# Nanobody mutations against UPF0125 protein DFR28_10846

The target is UPF0125 protein DFR28_10846, from Gammaproteobacteria.

Target sequence: MHNIDVAIVYATAEQQWIFETQVARGTSAGDLLMMSGFLQKVPDLDGRAVSDLSLGVYAQKVTDDHLLQPNDRVEIYRPLLADPKEVRRQLALVGKTMGKN

Starting nanobody, numbered sequentially along the chain: EVQLQASGGGLVQAGGSLRLSCAASGRTSSLSILAWFRQAPGKEREFVTAILWSIGSTSYTDSVKGRFTISRDNAKNTVYLEMNSLKPEDTAVYYCATALRGRIVNIDEPEEYEYWGQGTQVTVSS

Here is the predicted structure of the unmutated complex.
């Protein structure tokens, strides 16, 4: 058996979500995201398509076609414009449009 | 089917250090994440830190970053929590908990964890 250990992570200042599993070699980051149901479980990500996500592996940007390697941790980056809750909070605090991680 | 044994608590003066251990036994090959939670008297159980068994990635709550270090020894199925620069606010019963692979886990939520160790008391005096 040549399965590899992989994980998906999504983190904000308030919450951290993780999914760890084994997948066959040749599985892509997009495949992992679709098979796991991660986007549907995590409230901030519900309704987003895999192709719309910004993804990384150990701080290196990847696409959803990225073939997973042993111990890969696929990080979903926060969308630049796509969290109305964070944008509203930021605007209330500083009075101007300002991106926040 | 999994048992966790937490140990290493005690009484220490502020600024001191302690090392906690959480030994896992039973069907340990299916474990994903081990976390430490703590509960001070009259408060709810709160997340402290976690480590992934296989990948070794870690997470810390903000109030312990730079002071606490979690590590693992997979050969012994044991996770360690080294607590340095302890403060009276760190006084609590510390619990280790673990969850199985193949579940999407909200790390901060105690309800997400299937197996819990008995607590070990940490008391930090002024």
């Amino acid at each position: 058996m040549h399965n590899i250990d992989v994980a998906i992570v999504y983190a904000t200042a308030e919450q951290q979500w993780i999914f760890e599993t084994q997948v066959a070699r040749g599985t892509s980051a997009g495949d992992l995201l679709m098979m796991s149901g991660f986007l549907q479980k995590v409230p901030d990500l519900d309704g987003r398509a895999v192709s719309d996500l910004s993804l990384g592996v150990y701080a290196q940007k990847v696409t959803d076609d990225h073939l997973l390697q042993p111990n890969d941790r696929v990080e979903i980056y926060r969308p630049l414009l796509a969290d109305p809750k964070e944008v509203r909070r930021q605007l209330a605090l500083v009075g101007k449009t300002m991106g926040k991680n | 089917e999994v048992q966790l044994q937490a140990s290493g608590g005690g009484l220490v003066q502020a600024g001191g250090s302690l090392r906690l251990s959480c030994a896992a036994s039973g069907r340990t090959s299916s474990l994903s994440i081990l976390a430490w939670f703590r509960q001070a008297p009259g408060k709810e159980r709160e997340f402290v830190t976690a480590i992934l068994w296989s990948i070794g990635s870690t997470s810390y709550t903000d109030s312990v970053k730079g002071r606490f270090t979690i590590s693992r020894d997979n050969a012994k199925n044991t996770v360690y929590l080294e607590m340095n620069s302890l403060k009276p606010e760190d006084t609590a019963v510390y619990y280790c908990a673990t969850a199985l692979r193949g579940r999407i886990v909200n790390i901060d939520e105690p309800e997400e964890y299937e197996y819990w160790g008995q607590g070990t008391q940490v008391t930090v005096s002024s």

All structures and binding effects here come from computation rather than measurement.

## Trial 1: I104G

With the starting nanobody as the current lead, what does I104G in CDR3 do?

It is predicted to impair binding. The isoleucine lies against target W17, F19, F38 and K41, a largely aromatic patch. Glycine gives up that packing for a backbone hydrogen bond to K41, probably a poor exchange. Binder R103 also comes close to K41, putting like charges together.

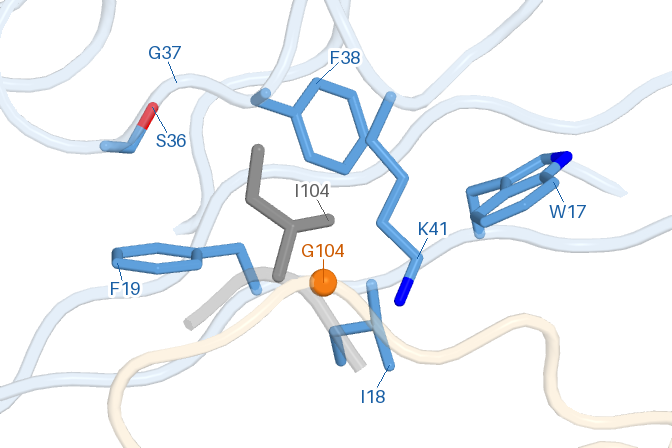
I104G beside target W17, F19, F38 and K41, with the old side chain gray, the new residue orange and the target's residues blue. In every panel, a dashed line is a polar contact in that particular model; the text follows the consensus of the predictions, so the two can differ.

## Trial 2: R103G

How does the neighboring mutation R103G fare?

Predicted affinity decreases sharply. The arginine only grazes target I18, F19 and E20, so its direct contacts hardly explain the drop. However, binder G102 loses its backbone hydrogen bond to target E20, suggesting that a second consecutive glycine leaves the loop too flexible.

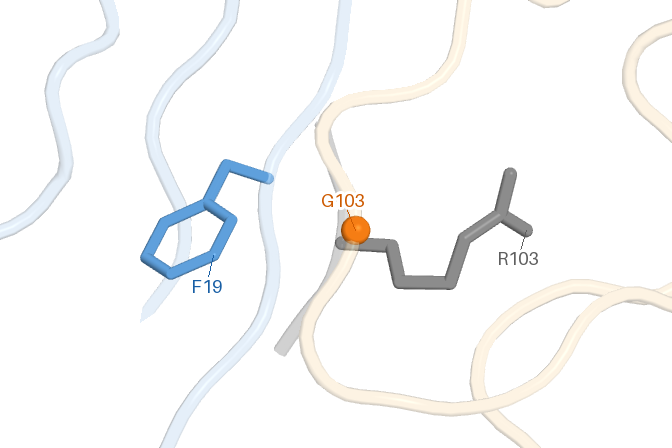
R103G near target F19.

## Trial 3: S32D

What follows from S32D in CDR1?

The variant is far less likely to bind, by the model. The serine hydrogen-bonds to target E20, whereas aspartate would bring one carboxylate up to another. Repulsion is a reasonable guess, though the variant cannot be placed reliably on the target.

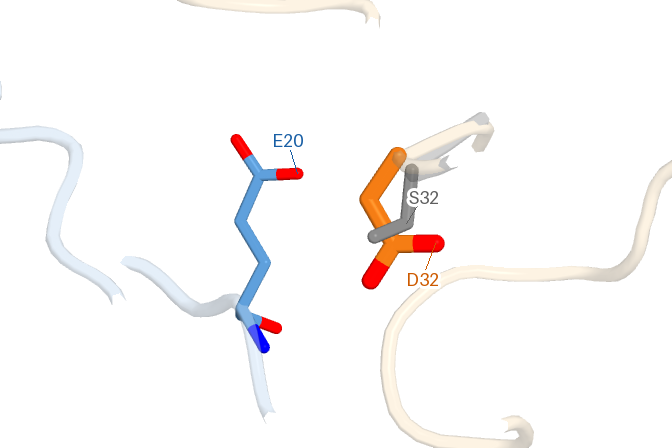
S32D and target E20, with the variant laid onto the earlier design's pose.

## Trial 4: G102Y

Does G102Y in CDR3 help or hurt?

It is expected to hurt badly. The glycine forms a backbone-to-backbone hydrogen bond with target E20, and with tyrosine no dependable binding arrangement emerges. Such a close approach may leave no room for a ring, or require backbone angles that favor glycine.

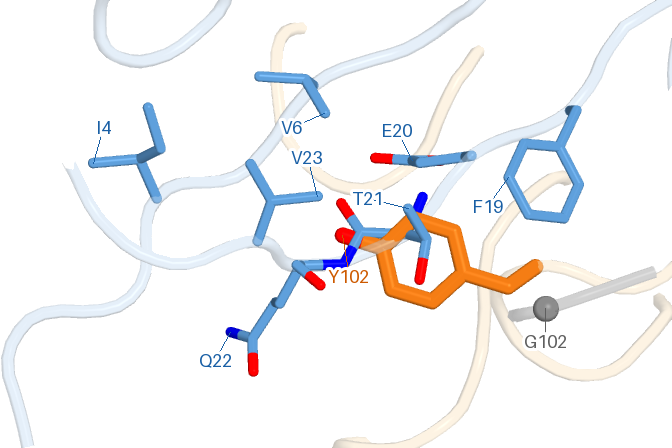
G102Y among target F19, E20, T21 and Q22, with the variant laid onto the earlier design's pose.

## Trial 5: S54R

What is the effect of S54R in CDR2?

Predicted affinity increases, and this variant becomes the current lead. The serine touches target D5 and hydrogen-bonds to E20. Arginine trades that bond for a salt bridge with D5, and its positive charge plausibly suits this acidic area. Binder L52 also gains contact with target M98, and binder T58 a backbone hydrogen bond with target G99, so the bridge may be only part of the explanation.

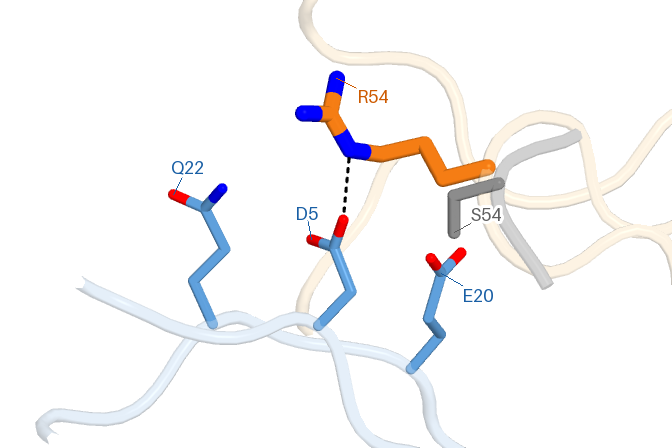
S54R with target D5, E20 and Q22.

## Trial 6: I104M

How does I104M compare with the current lead?

It is less likely to bind, by the model. Methionine reaches the same target residues as isoleucine, W17, F19, F38 and K41, while binder L52 loses contact with target M98. The contacts offer little explanation, but a flexible, unbranched chain may fit the patch less snugly.

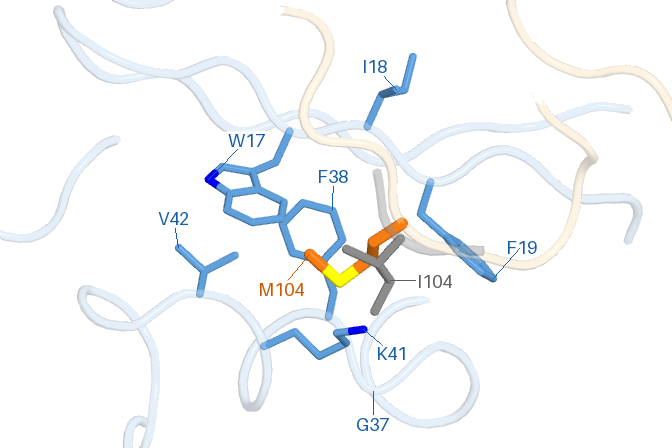
I104M against target W17, F19, F38 and K41.

## Trial 7: R101L

What happens with R101L in CDR3?

The mutation is predicted to improve binding, and it joins S54R in the current lead. The arginine forms a salt bridge with target D5 and touches Q22, while leucine rests against E20 and T21. Since binder R54 already pairs with D5, close packing may be worth more here than another positive charge.

CDR2 adjusts too. Binder L52 gains contact with target E20, I55 reaches target A7, and S57 hydrogen-bonds to target R73, although T58 loses its bond to target G99.

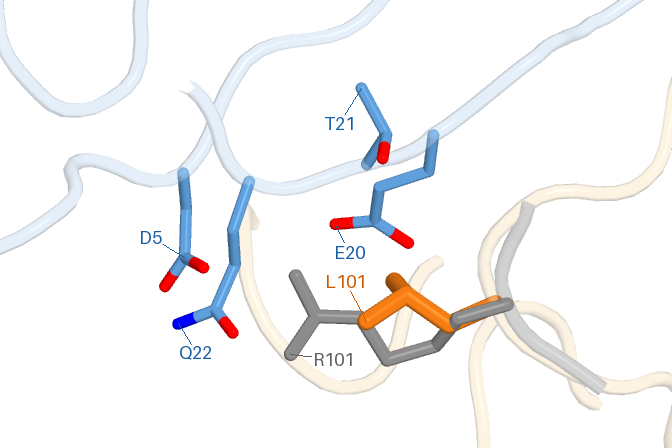
R101L with target D5, E20, T21 and Q22.

## Trial 8: V105P

Where does V105P in CDR3 leave predicted affinity?

Much lower. The valine's backbone hydrogen-bonds to that of target I18, part of a strand-like pairing between CDR3 and the target. Proline lacks an amide hydrogen and constrains the backbone, so it probably disrupts this pairing. Its contacts remain unknown because the modelled placement is uncertain.

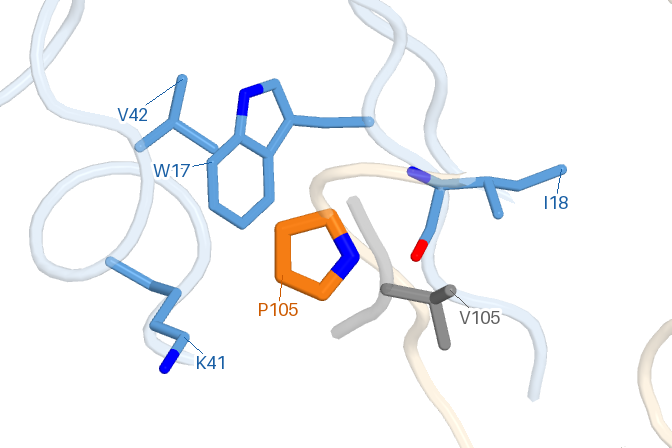
V105P near target W17 and I18, with the variant laid onto the earlier design's pose.

## Trial 9: V105F

And what about V105F at the same position?

It is predicted to impair binding severely. Phenylalanine keeps the backbone bond to target I18 and adds packing against that residue, so the contacts do not explain the loss. Valine's compact, β-branched shape may support the extended loop in a way that neither proline nor phenylalanine does.

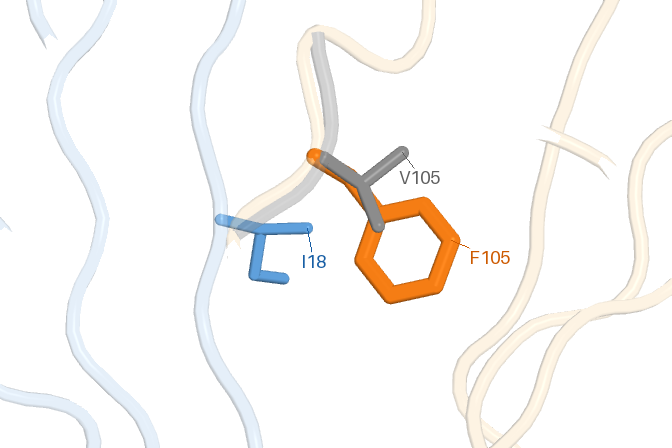
V105F beside target I18.

## Trial 10: L52S

What does L52S in CDR2 change?

The nanobody becomes less likely to bind, by the model. Leucine lies against target I18 and E20, whereas serine offers only a hydrogen bond to E20. Binder I33 picks up contact with I18, but binder I55 loses E20, and binder S57 now touches target R73 without hydrogen-bonding to it. The polar bond apparently cannot replace leucine's hydrophobic bulk.

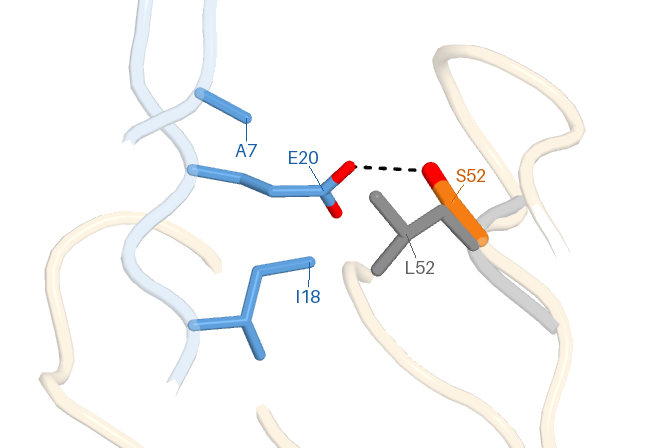
L52S with target A7, I18 and E20.

## Trial 11: R103K

Does R103K in CDR3 shift the prediction?

Predicted affinity is essentially unchanged, and the current lead keeps its arginine. Lysine, like arginine, only brushes target I18 and F19. Set beside the glycine result, this suggests that a long, positive side chain is useful here even with little direct contact.

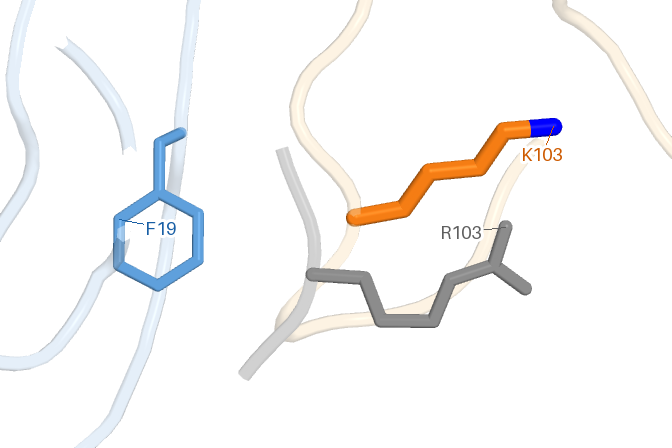
R103K near target F19.

## Trial 12: S32R

How does the nanobody respond to S32R in CDR1?

This mutation is expected to hurt. Arginine touches target E20 but loses serine's hydrogen bond and forms no salt bridge. Binder W53 and R54 gain backbone hydrogen bonds to E20, and binder I33 meets target I18, but binder L101 and G102 lose their hold on E20. Since both charges fare worse than serine, the site seems to prefer a small, neutral hydrogen-bonding group.

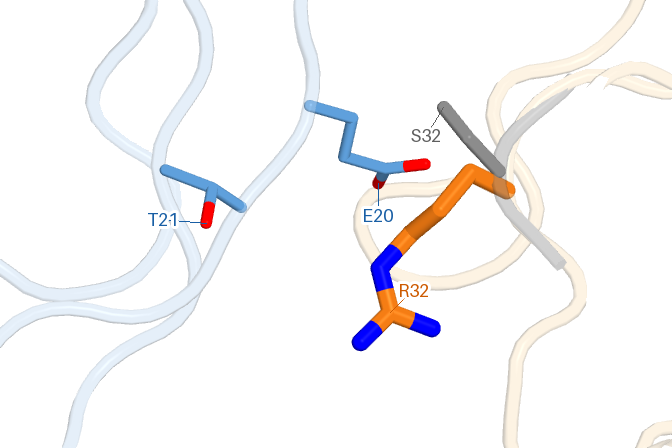
S32R with target E20 and T21, the old binder laid onto the new pose.

## Trial 13: L101H

What comes of L101H in CDR3?

Predicted affinity decreases. Leucine sits firmly against target E20 and T21, which histidine only skims, and binder I55 loses contact with target A7. With leucine ahead of both histidine and arginine, an aliphatic side chain appears to suit this surface.

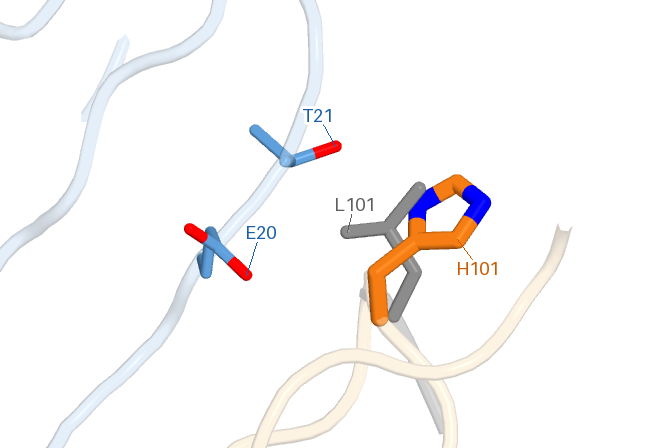
L101H with target E20 and T21, the old binder laid onto the new pose.

## Trial 14: I107T

Does I107T in CDR3 make a difference?

The variant is about as likely to bind, by the model, so isoleucine stays. Threonine preserves the backbone bond to target Q16 and the packing against Q16 and I18, and adds a hydrogen bond to Q16. Both residues are β-branched, and the new bond may offset the smaller nonpolar surface.

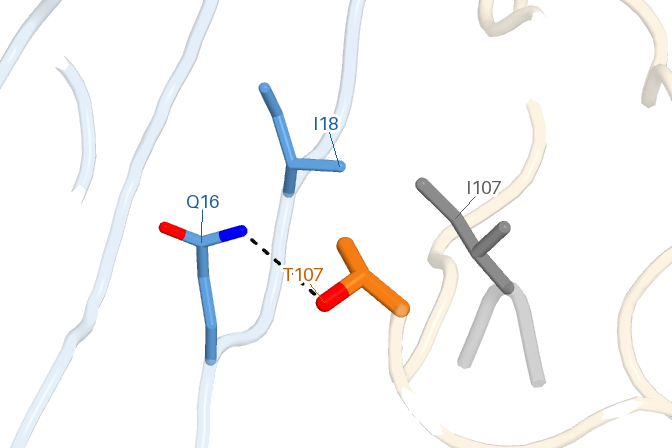
I107T against target Q16 and I18.

## Trial 15: S57Y

What does the model make of S57Y in CDR2?

It predicts a large loss of affinity. Serine hydrogen-bonds to target R73, but tyrosine lies against target M35, with the nanobody docked differently. The ring may not fit the original arrangement, in which case the new contact is a symptom of displacement.

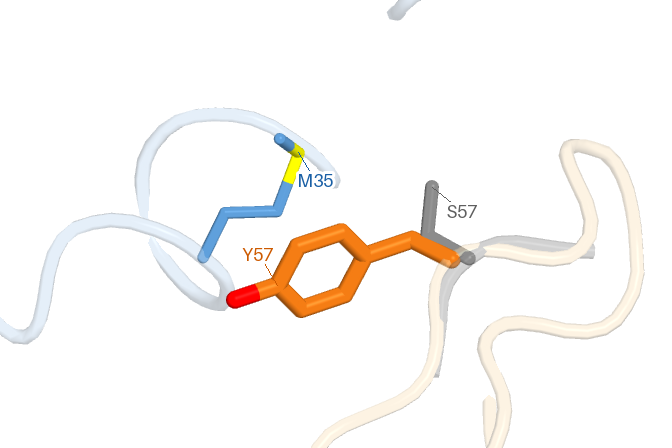
S57Y and target M35, with the old binder laid onto the new pose.

## Trial 16: I104F

How does I104F in CDR3 perform?

It is expected to hurt considerably. Phenylalanine retains target W17, F38 and K41 and reaches V42, but loses isoleucine's contact with F19. Together with glycine and methionine, it suggests that this patch selects for shape as well as hydrophobicity, even though an aromatic partner might look natural.

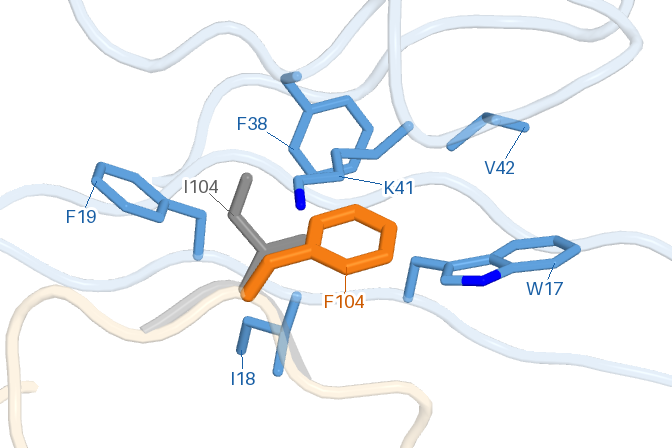
I104F among target W17, F19, F38, K41 and V42, with the old binder laid onto the new pose.

## Trial 17: I55L

What does I55L in CDR2 do to binding?

It is predicted to have little effect, and the current lead stands. Isoleucine touches target D5, V6, A7, E20 and N71. Leucine gives up V6 and A7, and binder L52 loses contact with target E20. Those contacts seem dispensable when a similar aliphatic residue fills the position.

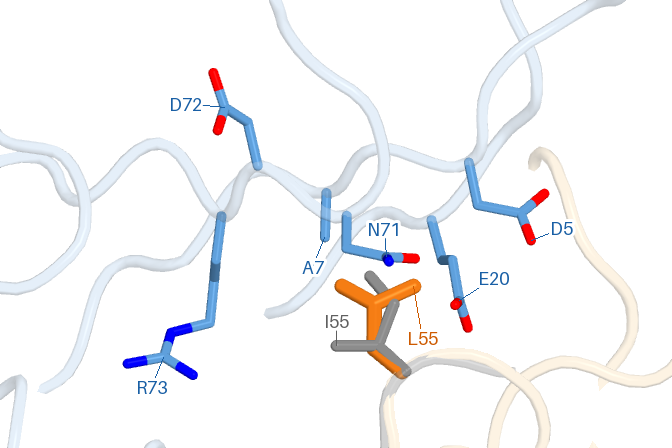
I55L with target D5, A7, E20 and N71, the old binder laid onto the new pose.

## Trial 18: R103Y

What is the result of R103Y in CDR3?

It is predicted to impair binding. Tyrosine makes the same glancing contacts as arginine with target I18, F19 and E20, leaving the loss unexplained at that level. Because lysine is tolerated while tyrosine and glycine are not, positive charge may matter, perhaps through longer-range attraction to acidic target residues.

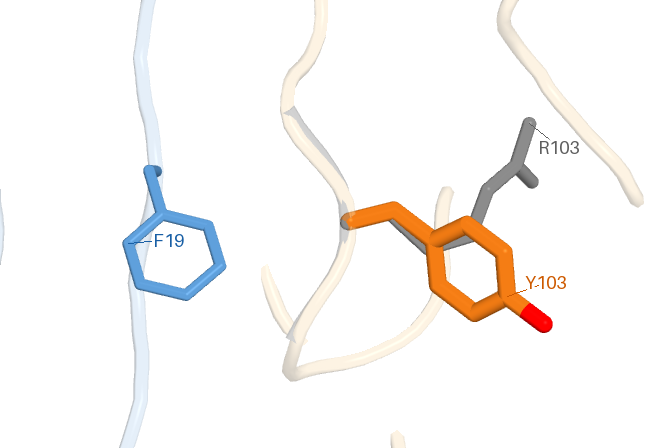
R103Y near target F19.

## The final design

The best design overall carries S54R/R101L. It is far more likely to bind than the starting nanobody, by the model, and its interface is predicted with confidence.

Final sequence: EVQLQASGGGLVQAGGSLRLSCAASGRTSSLSILAWFRQAPGKEREFVTAILWRIGSTSYTDSVKGRFTISRDNAKNTVYLEMNSLKPEDTAVYYCATALLGRIVNIDEPEEYEYWGQGTQVTVSS

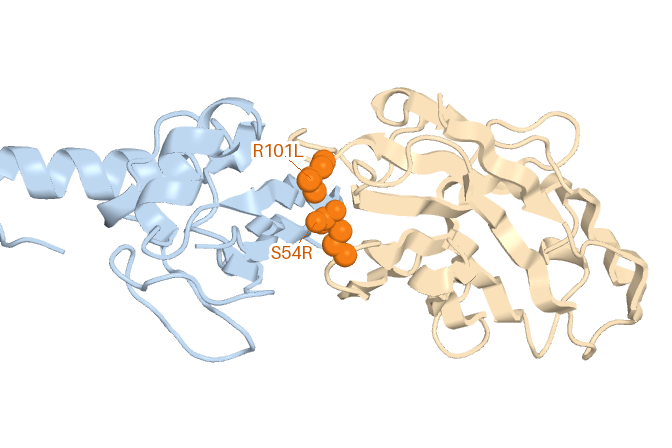
The whole final complex, with the target pale blue, the binder pale orange and the side chains of S54R/R101L as orange spheres.

## What this target wants from a binder

The predictions favor a CDR3 that runs along the target's strand, with binder G102, V105 and I107 bonding backbone to backbone with target E20, I18 and Q16. They favor glycine at binder position 102, valine at 105, and isoleucine or threonine at 107. Binder I104 suits the patch of target W17, F19, F38 and K41, while position 103 does best with arginine or lysine despite its slight contact.

Around target D5 and E20, the model prefers arginine at binder position 54 for the salt bridge, leucine at 52 and 101, and isoleucine or leucine at 55. Small hydrogen-bonding serines suit binder positions 32 and 57, facing target E20 and R73. Binder S59 and N106 also meet target Q16 and W17, respectively, but are untested.

The predictions argue against aromatic rings at binder positions 57 and 102 through 105, histidine at 101, proline at 105, either charge at 32, and shrinking the side chains at 52, 103 or 104.